User: The target is Mini-ribonuclease 3 from Clostridiaceae.

Target sequence: MTEEIIKAIREADDVMDIRDVAALNPLVLAYIGDAVYEVYVRTHIILKEPQKSVHKLHTMSINYVKAHAQWEMVHKLKGILTEEEQNIVRRGRNSKSGGVPKNADVVEYREATGFEALIGYLYLSGNIKRLEEIIKYCISE

Starting binder: NEEELVKEFAKKIEKELKYVLKKIKNADDEEAAEIIIDFLKKIVKLAKNSNEKIRRILLRIQLYFASILKGVFRRIDAEKQ

In silico complex, binder last:
């Protein structure tokens, strides 16, 4: 555990080839994108409310990461995504997912998957500048 | 040069990371959550003025602790029942 993270820190220069990232299963991209987006959300909340308790910070983060909020983020991104980025979102939205809750808004869940796939794609390809531009646009007021 | 700056940063943050992980191992879940959040606040400040390679290192550290913190909160919530 500790040795694994230390090794990963020393190898941080290594990024996947963008073509290899684009070929990944969109659900795999969404899997890592979920974690990456939450990191940036918690960062935003910590900077905005540095005096709040740990429990309050956790509660605030939920409002950003739930499916409806991510659905809203996809709509905010309309018009600023490149064609390649739009393709990643569409592939994530169209991926087979057996986990949509009964009576849930299927459209919102699939759009949230598309959003998370985009975040994962940018992260794994090492395009941190673009990743941060998109997230800043999504969570800025 | 930039490569040496990144290596020096990595050595520095590695030492601090080992210290934080040791403290978390000996802490209960509520104490661990506070230690993690305080460390993440430091990481966030470092990231604002860092080059892209250092930002990648910091993001990997943030991702690692975000996973731990999620588990800690689940246990805290379960024990309140």

Model: Every structure and binding outcome here is computed, not measured.

User: With K to Y at position 80, in the binder's third helix, is predicted binding stronger or weaker?

Model: Neither; about equal. The binder has no reliable placement on the target with either lysine or tyrosine, so there are no contacts to compare. The starting sequence remains the template, the best design so far, on which each replacement is made.

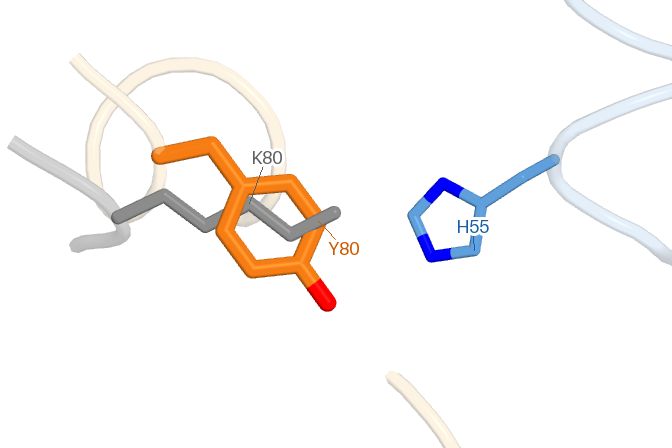
K to Y at binder position 80 near target H55, with the old side chain gray, the new one orange and target residues blue. Only one of the repeated predictions is pictured each time, with dashes for its possible hydrogen bonds; the text counts only contacts that most of the models share.

User: Does A to G at position 10, in the first helix, enhance predicted affinity?

Model: No, it is comparable. Glycine removes a methyl group and generally loosens a helix, but the binder's placement is uncertain either way. A10 stays.

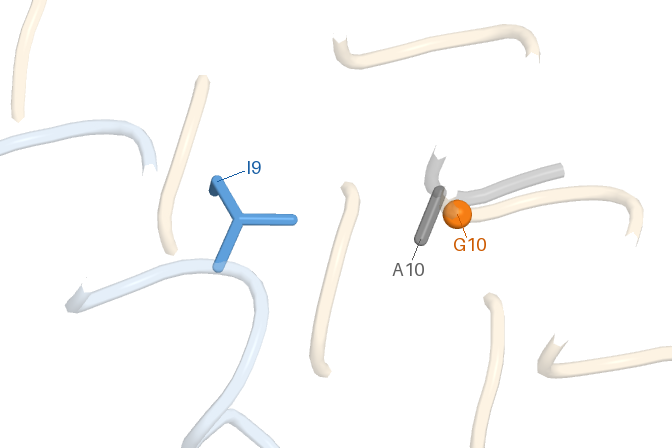
A to G at binder position 10, with target I9.

User: Would V to Y at position 44, in the second helix, be a gain or a loss?

Model: Neither one, in the prediction. The larger aromatic side chain still leaves the binder without a defined docking position, and the template keeps valine.

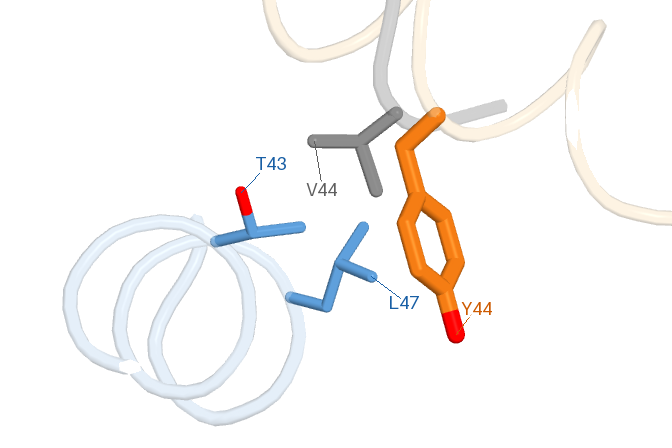
V to Y at binder position 44, with target T43 and L47.

User: After R to A at position 56, in the third helix, does the binder attach better?

Model: No, it is expected to attach about as before. Removing the long, charged side chain does not settle the binder on the target, so the replacement is dropped.

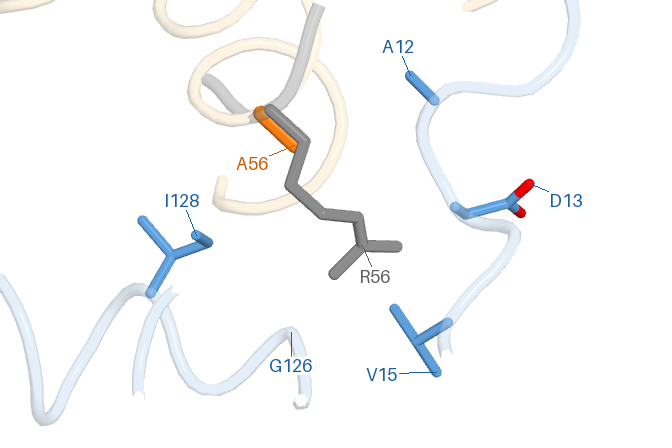
R to A at binder position 56, with target V15 and I128.

User: Any binding benefit from R to L at position 60, one turn along?

Model: No predicted benefit, no harm. Leucine trades charge for a hydrophobic surface, but the way the proteins meet remains unresolved. The template is unchanged.

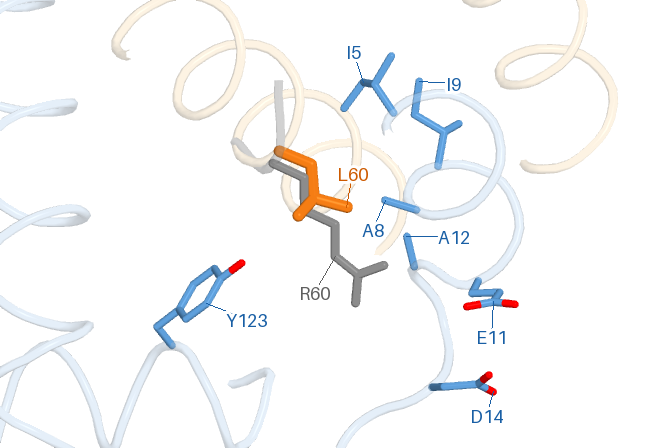
R to L at binder position 60, with target A8, A12 and Y123.

User: Does R to F at position 56 reduce binding?

Model: No, it increases predicted binding. The binder now has a defined position, with F56 resting against the target's V15, Y123 and I128. Since alanine does not achieve this, the gain probably comes from the ring covering that hydrophobic patch, beyond simply removing arginine. This design becomes the template.

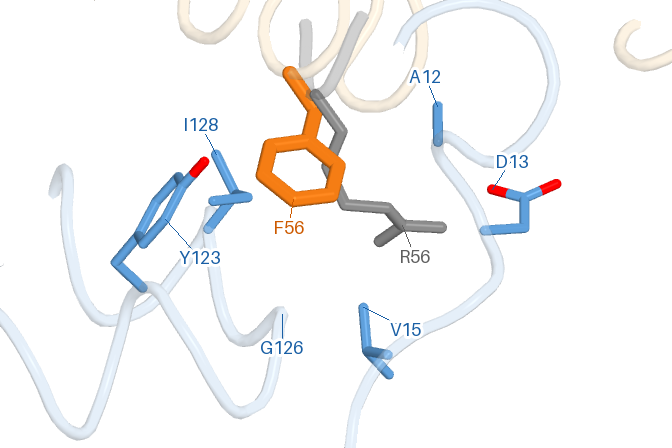
R to F at binder position 56, with target V15, Y123 and I128.

User: Is binding stronger or weaker with F to D at position 56?

Model: Much weaker, as modelled. The ring's contacts with target V15, Y123 and I128 go, and the binder's placement becomes uncertain again. Small, charged aspartate seems ill suited to a nonpolar patch, so F56 stays.

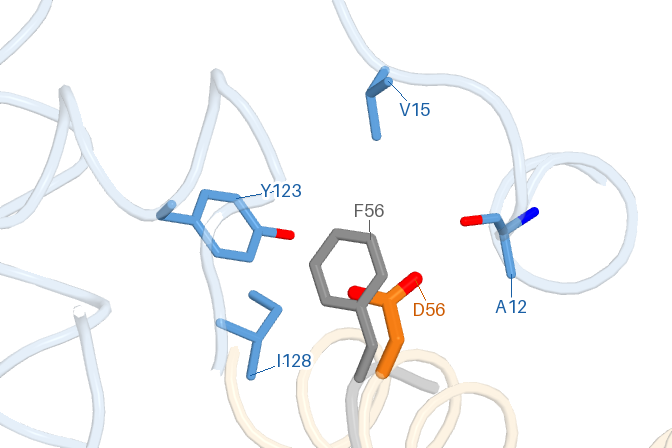
F to D at binder position 56, with target V15, Y123 and I128.

User: Does L to E at position 40, in the second helix, enhance affinity over the template?

Model: Yes, predicted affinity is greatly enhanced. Leucine has no consistent partner on the target, whereas glutamate forms a salt bridge with target R42. Binder K80 also gains a hydrogen bond to target H55. The new charge pair plausibly secures the second helix, and E40 joins F56 in the template.

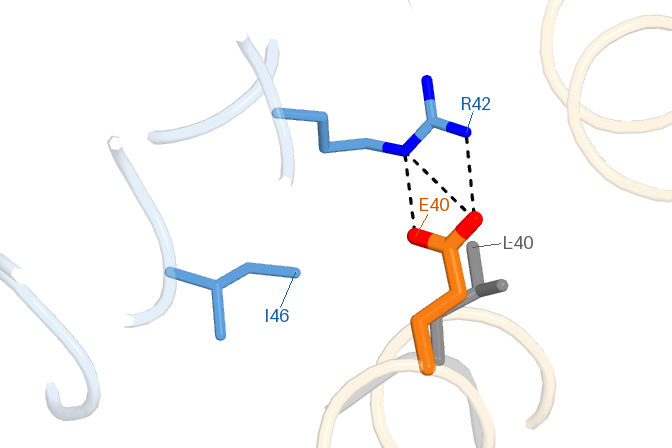
L to E at binder position 40, with target R42 and I46.

User: Would E to Y at position 30, also in the second helix, be a gain or a loss?

Model: Neither one, by prediction. Glutamate hydrogen-bonds to target H55, while tyrosine finds no lasting contact. That bond therefore looks dispensable, though the template keeps E30.

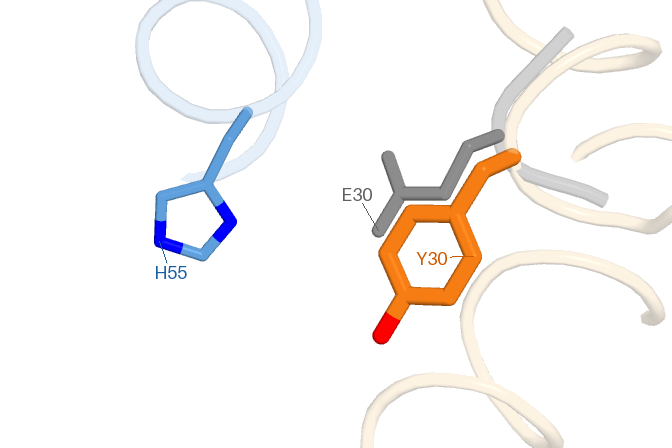
E to Y at binder position 30, with target H55.

User: After L to I at position 59, in the third helix, does the binder attach better?

Model: No, it is predicted to attach far less well. Leucine lies against target V39, Y40 and Y123; isoleucine keeps the two tyrosines but exchanges V39 for I128. Binder E52 gains a hydrogen bond to the backbone of target I128, while binder K80 loses its bond to target H55. Isoleucine branches closer to the backbone, which may spoil the fit despite its equal size. L59 stays.

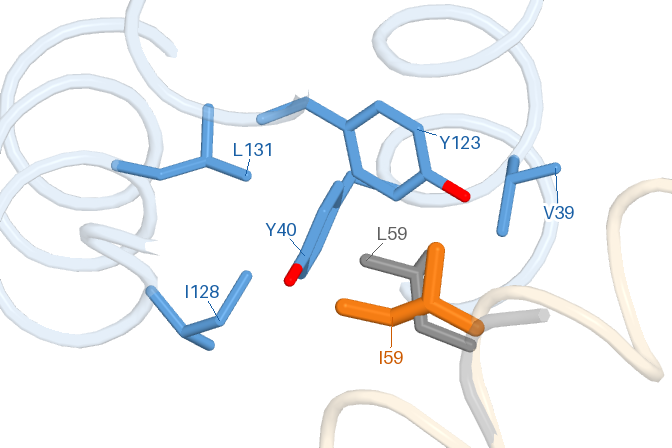
L to I at binder position 59, with target V39, Y40, Y123 and I128.

User: Any binding benefit from L to F at position 63, in the same helix?

Model: None. It is a large predicted liability. Leucine nestles among target A35, V36, V39 and Y123, and with phenylalanine the whole binder loses its defined placement. The ring is probably the wrong size or shape for this hollow, so leucine is retained.

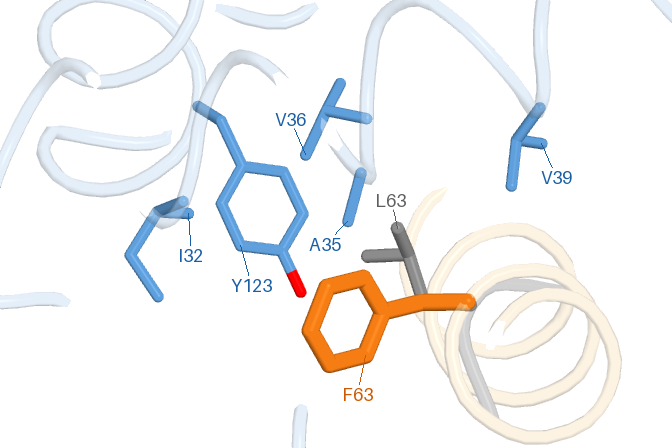
L to F at binder position 63, with target A35, V36, V39 and Y123.

User: Does R to N at position 55, in the third helix, reduce binding?

Model: Yes, it sharply reduces predicted binding. Arginine lies along target E132 and forms a salt bridge with it; shorter, neutral asparagine holds no regular contact. Binder K80 also loses its bond to target H55. New contacts from binder V44 to target I46 and binder R60 to target A12 evidently do not compensate, and R55 stays.

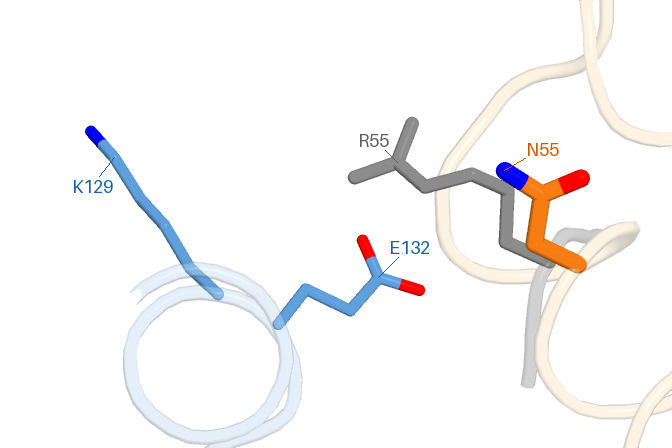
R to N at binder position 55, with target K129 and E132.

User: Is binding stronger or weaker with E to K at position 52, near the start of the third helix?

Model: Much weaker, in the prediction. Glutamate leans on target I128, but lysine has no stable partner. Binder K53 loses its salt bridge with target D13, and binder R55 no longer packs against target E132. A positive charge near target K129 may be unfavorable and disturb these neighbors. E52 is kept.

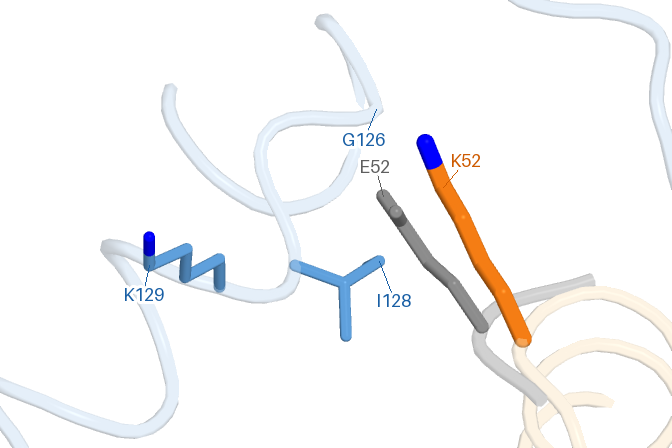
E to K at binder position 52, with target G126, I128 and K129.

User: Does R to Y at position 55 enhance affinity over the template?

Model: No, predicted affinity is diminished. Tyrosine hydrogen-bonds to target Y40 and E132 and touches I128 and E132, but cannot replace the salt bridge. Binder F56, I57 and L59 also lose contact with target V15, A12 and V39, respectively. Tyrosine costs less than asparagine, yet both results suggest that a positive charge belongs here. R55 remains.

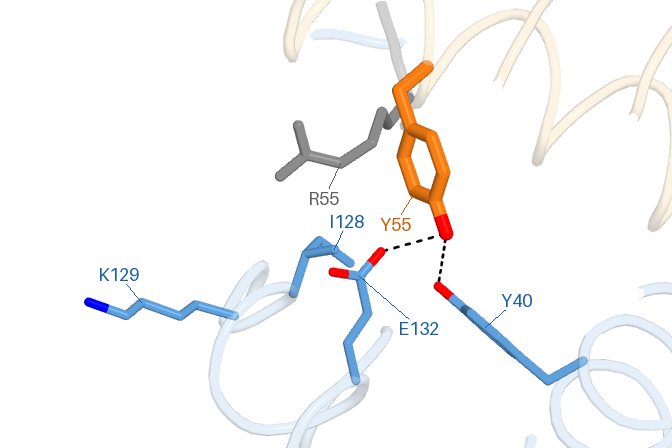
R to Y at binder position 55, with target Y40, I128 and E132.

User: Would R to K at position 60 be a gain or a loss?

Model: A predicted gain. Arginine touches target A8 and hydrogen-bonds to its backbone, while lysine sits against target A12 instead. Binder E14 gains contact with target R10, although binder L59 parts from target V39 and binder K80 from target H55. The slimmer lysine may seat better, but the contacts do not clearly explain the improvement. K60 enters the template.

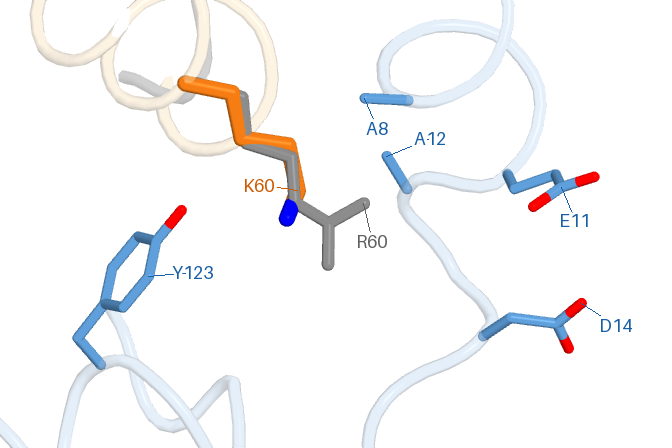
R to K at binder position 60, with target A8 and A12.

User: After L to I at position 63, does the binder attach better?

Model: No, it is expected to attach far less well. Isoleucine keeps target V36 and Y123 but loses A35 and V39. Binder K60 picks up target A8, while binder K53 loses its salt bridge with target D13 and binder F56 leaves target G126. With phenylalanine also faring badly, this hollow appears to need leucine's particular shape, and L63 stays.

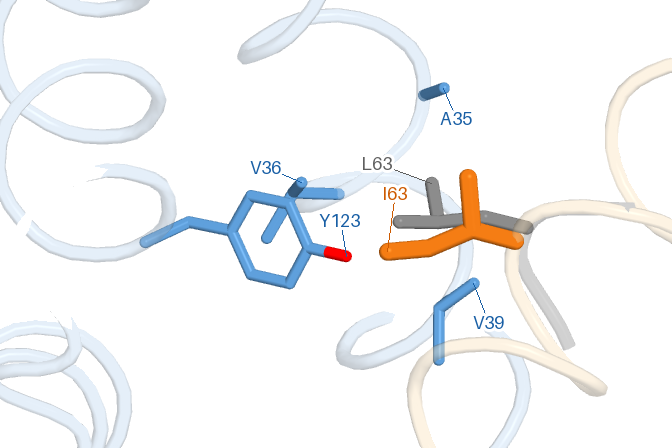
L to I at binder position 63, with target A35, V36, V39 and Y123.

User: Any binding benefit from E to T at position 14, in the first helix?

Model: No benefit, no harm, as computed. Threonine still touches target I6 but gives up glutamate's packing and salt bridge with target R10. Meanwhile binder E52 hydrogen-bonds to the backbone of target K129, and binder L59 regains target V39. The salt bridge is either minor or offset by these shifts. The template keeps E14.

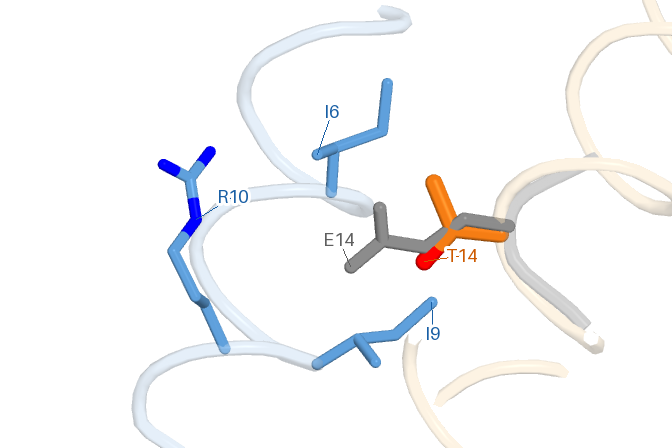
E to T at binder position 14, with target I6 and R10.

User: Does E to T at position 52 reduce binding?

Model: Yes, predicted binding falls steeply. In this template glutamate only grazes target G126, I128 and K129; threonine grazes the last two, and binder L59 regains target V39. Such small changes do not explain the loss. Since both neutral threonine and positive lysine do poorly, the negative charge may matter, perhaps through attraction to target K129. E52 stays.

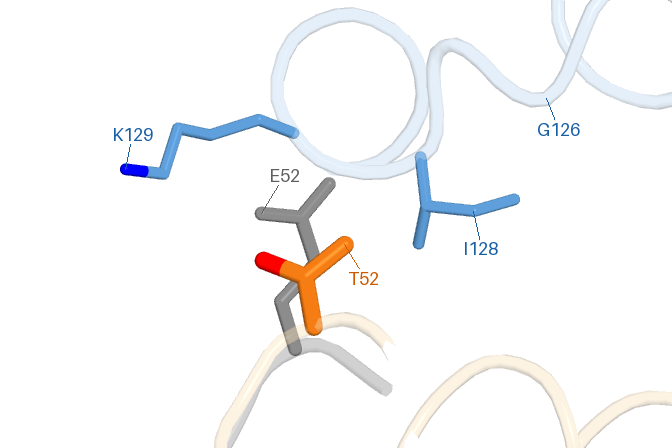
E to T at binder position 52, with target G126, I128 and K129.

User: Is binding stronger or weaker with E to R at position 40?

Model: Much weaker, as predicted. Arginine still touches target R42 and hydrogen-bonds to the backbone of target V39, but the salt bridge gives way to two positive charges close together. Binder E30 loses target H55, and binder L69 loses target R42. New contacts from binder K41 to target I46 and binder E52 to the backbone of target K129 do not rescue it. Leucine, glutamate and arginine together point to charge as the deciding feature, and E40 is retained.

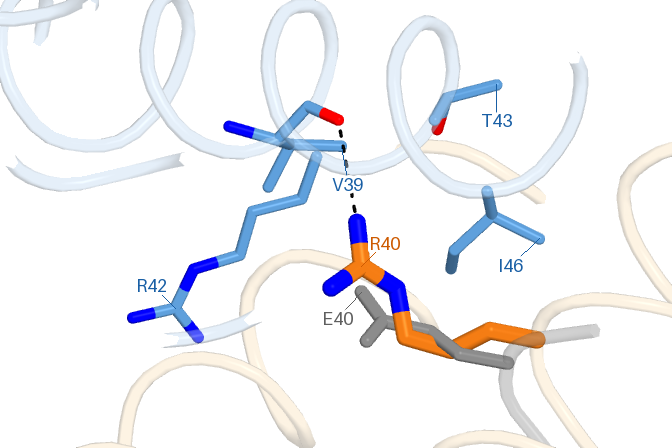
E to R at binder position 40, with target V39 and R42.

User: Which design comes out best overall?

Model: The one carrying R to F at position 56, L to E at position 40 and R to K at position 60. It is predicted to bind far better than the start, with a confidently modelled interface.

Final binder: NEEELVKEFAKKIEKELKYVLKKIKNADDEEAAEIIIDFEKKIVKLAKNSNEKIRFILLKIQLYFASILKGVFRRIDAEKQ

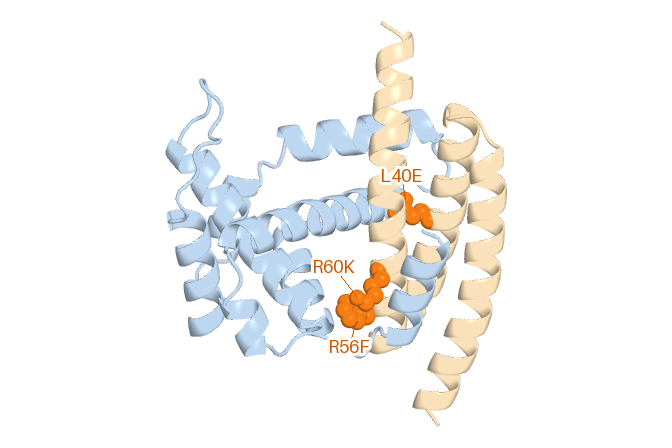
The whole final complex, with the target pale blue, the binder pale orange and side chains that differ from the start as orange spheres.

User: What does this target want from a binder?

Model: The predictions favor a closely fitted hydrophobic face on the binder's third helix, centered on target Y123. That means an aromatic ring at position 56 over target V15 and I128, leucine at 59 against target Y40, and leucine at 63 among target A35, V36 and V39.

Around it they favor complementary charges: glutamate at binder position 40 for target R42, and arginine at 55 for target E132. Glutamate is also preferred at 52, and lysine over arginine at 60, for less certain reasons. Binder positions 14 and 30 look more tolerant.

They argue against a small or charged side chain at 56, isoleucine at 59 or 63, phenylalanine at 63, a neutral residue at 55, lysine or threonine at 52, and a positive charge at 40 facing target R42.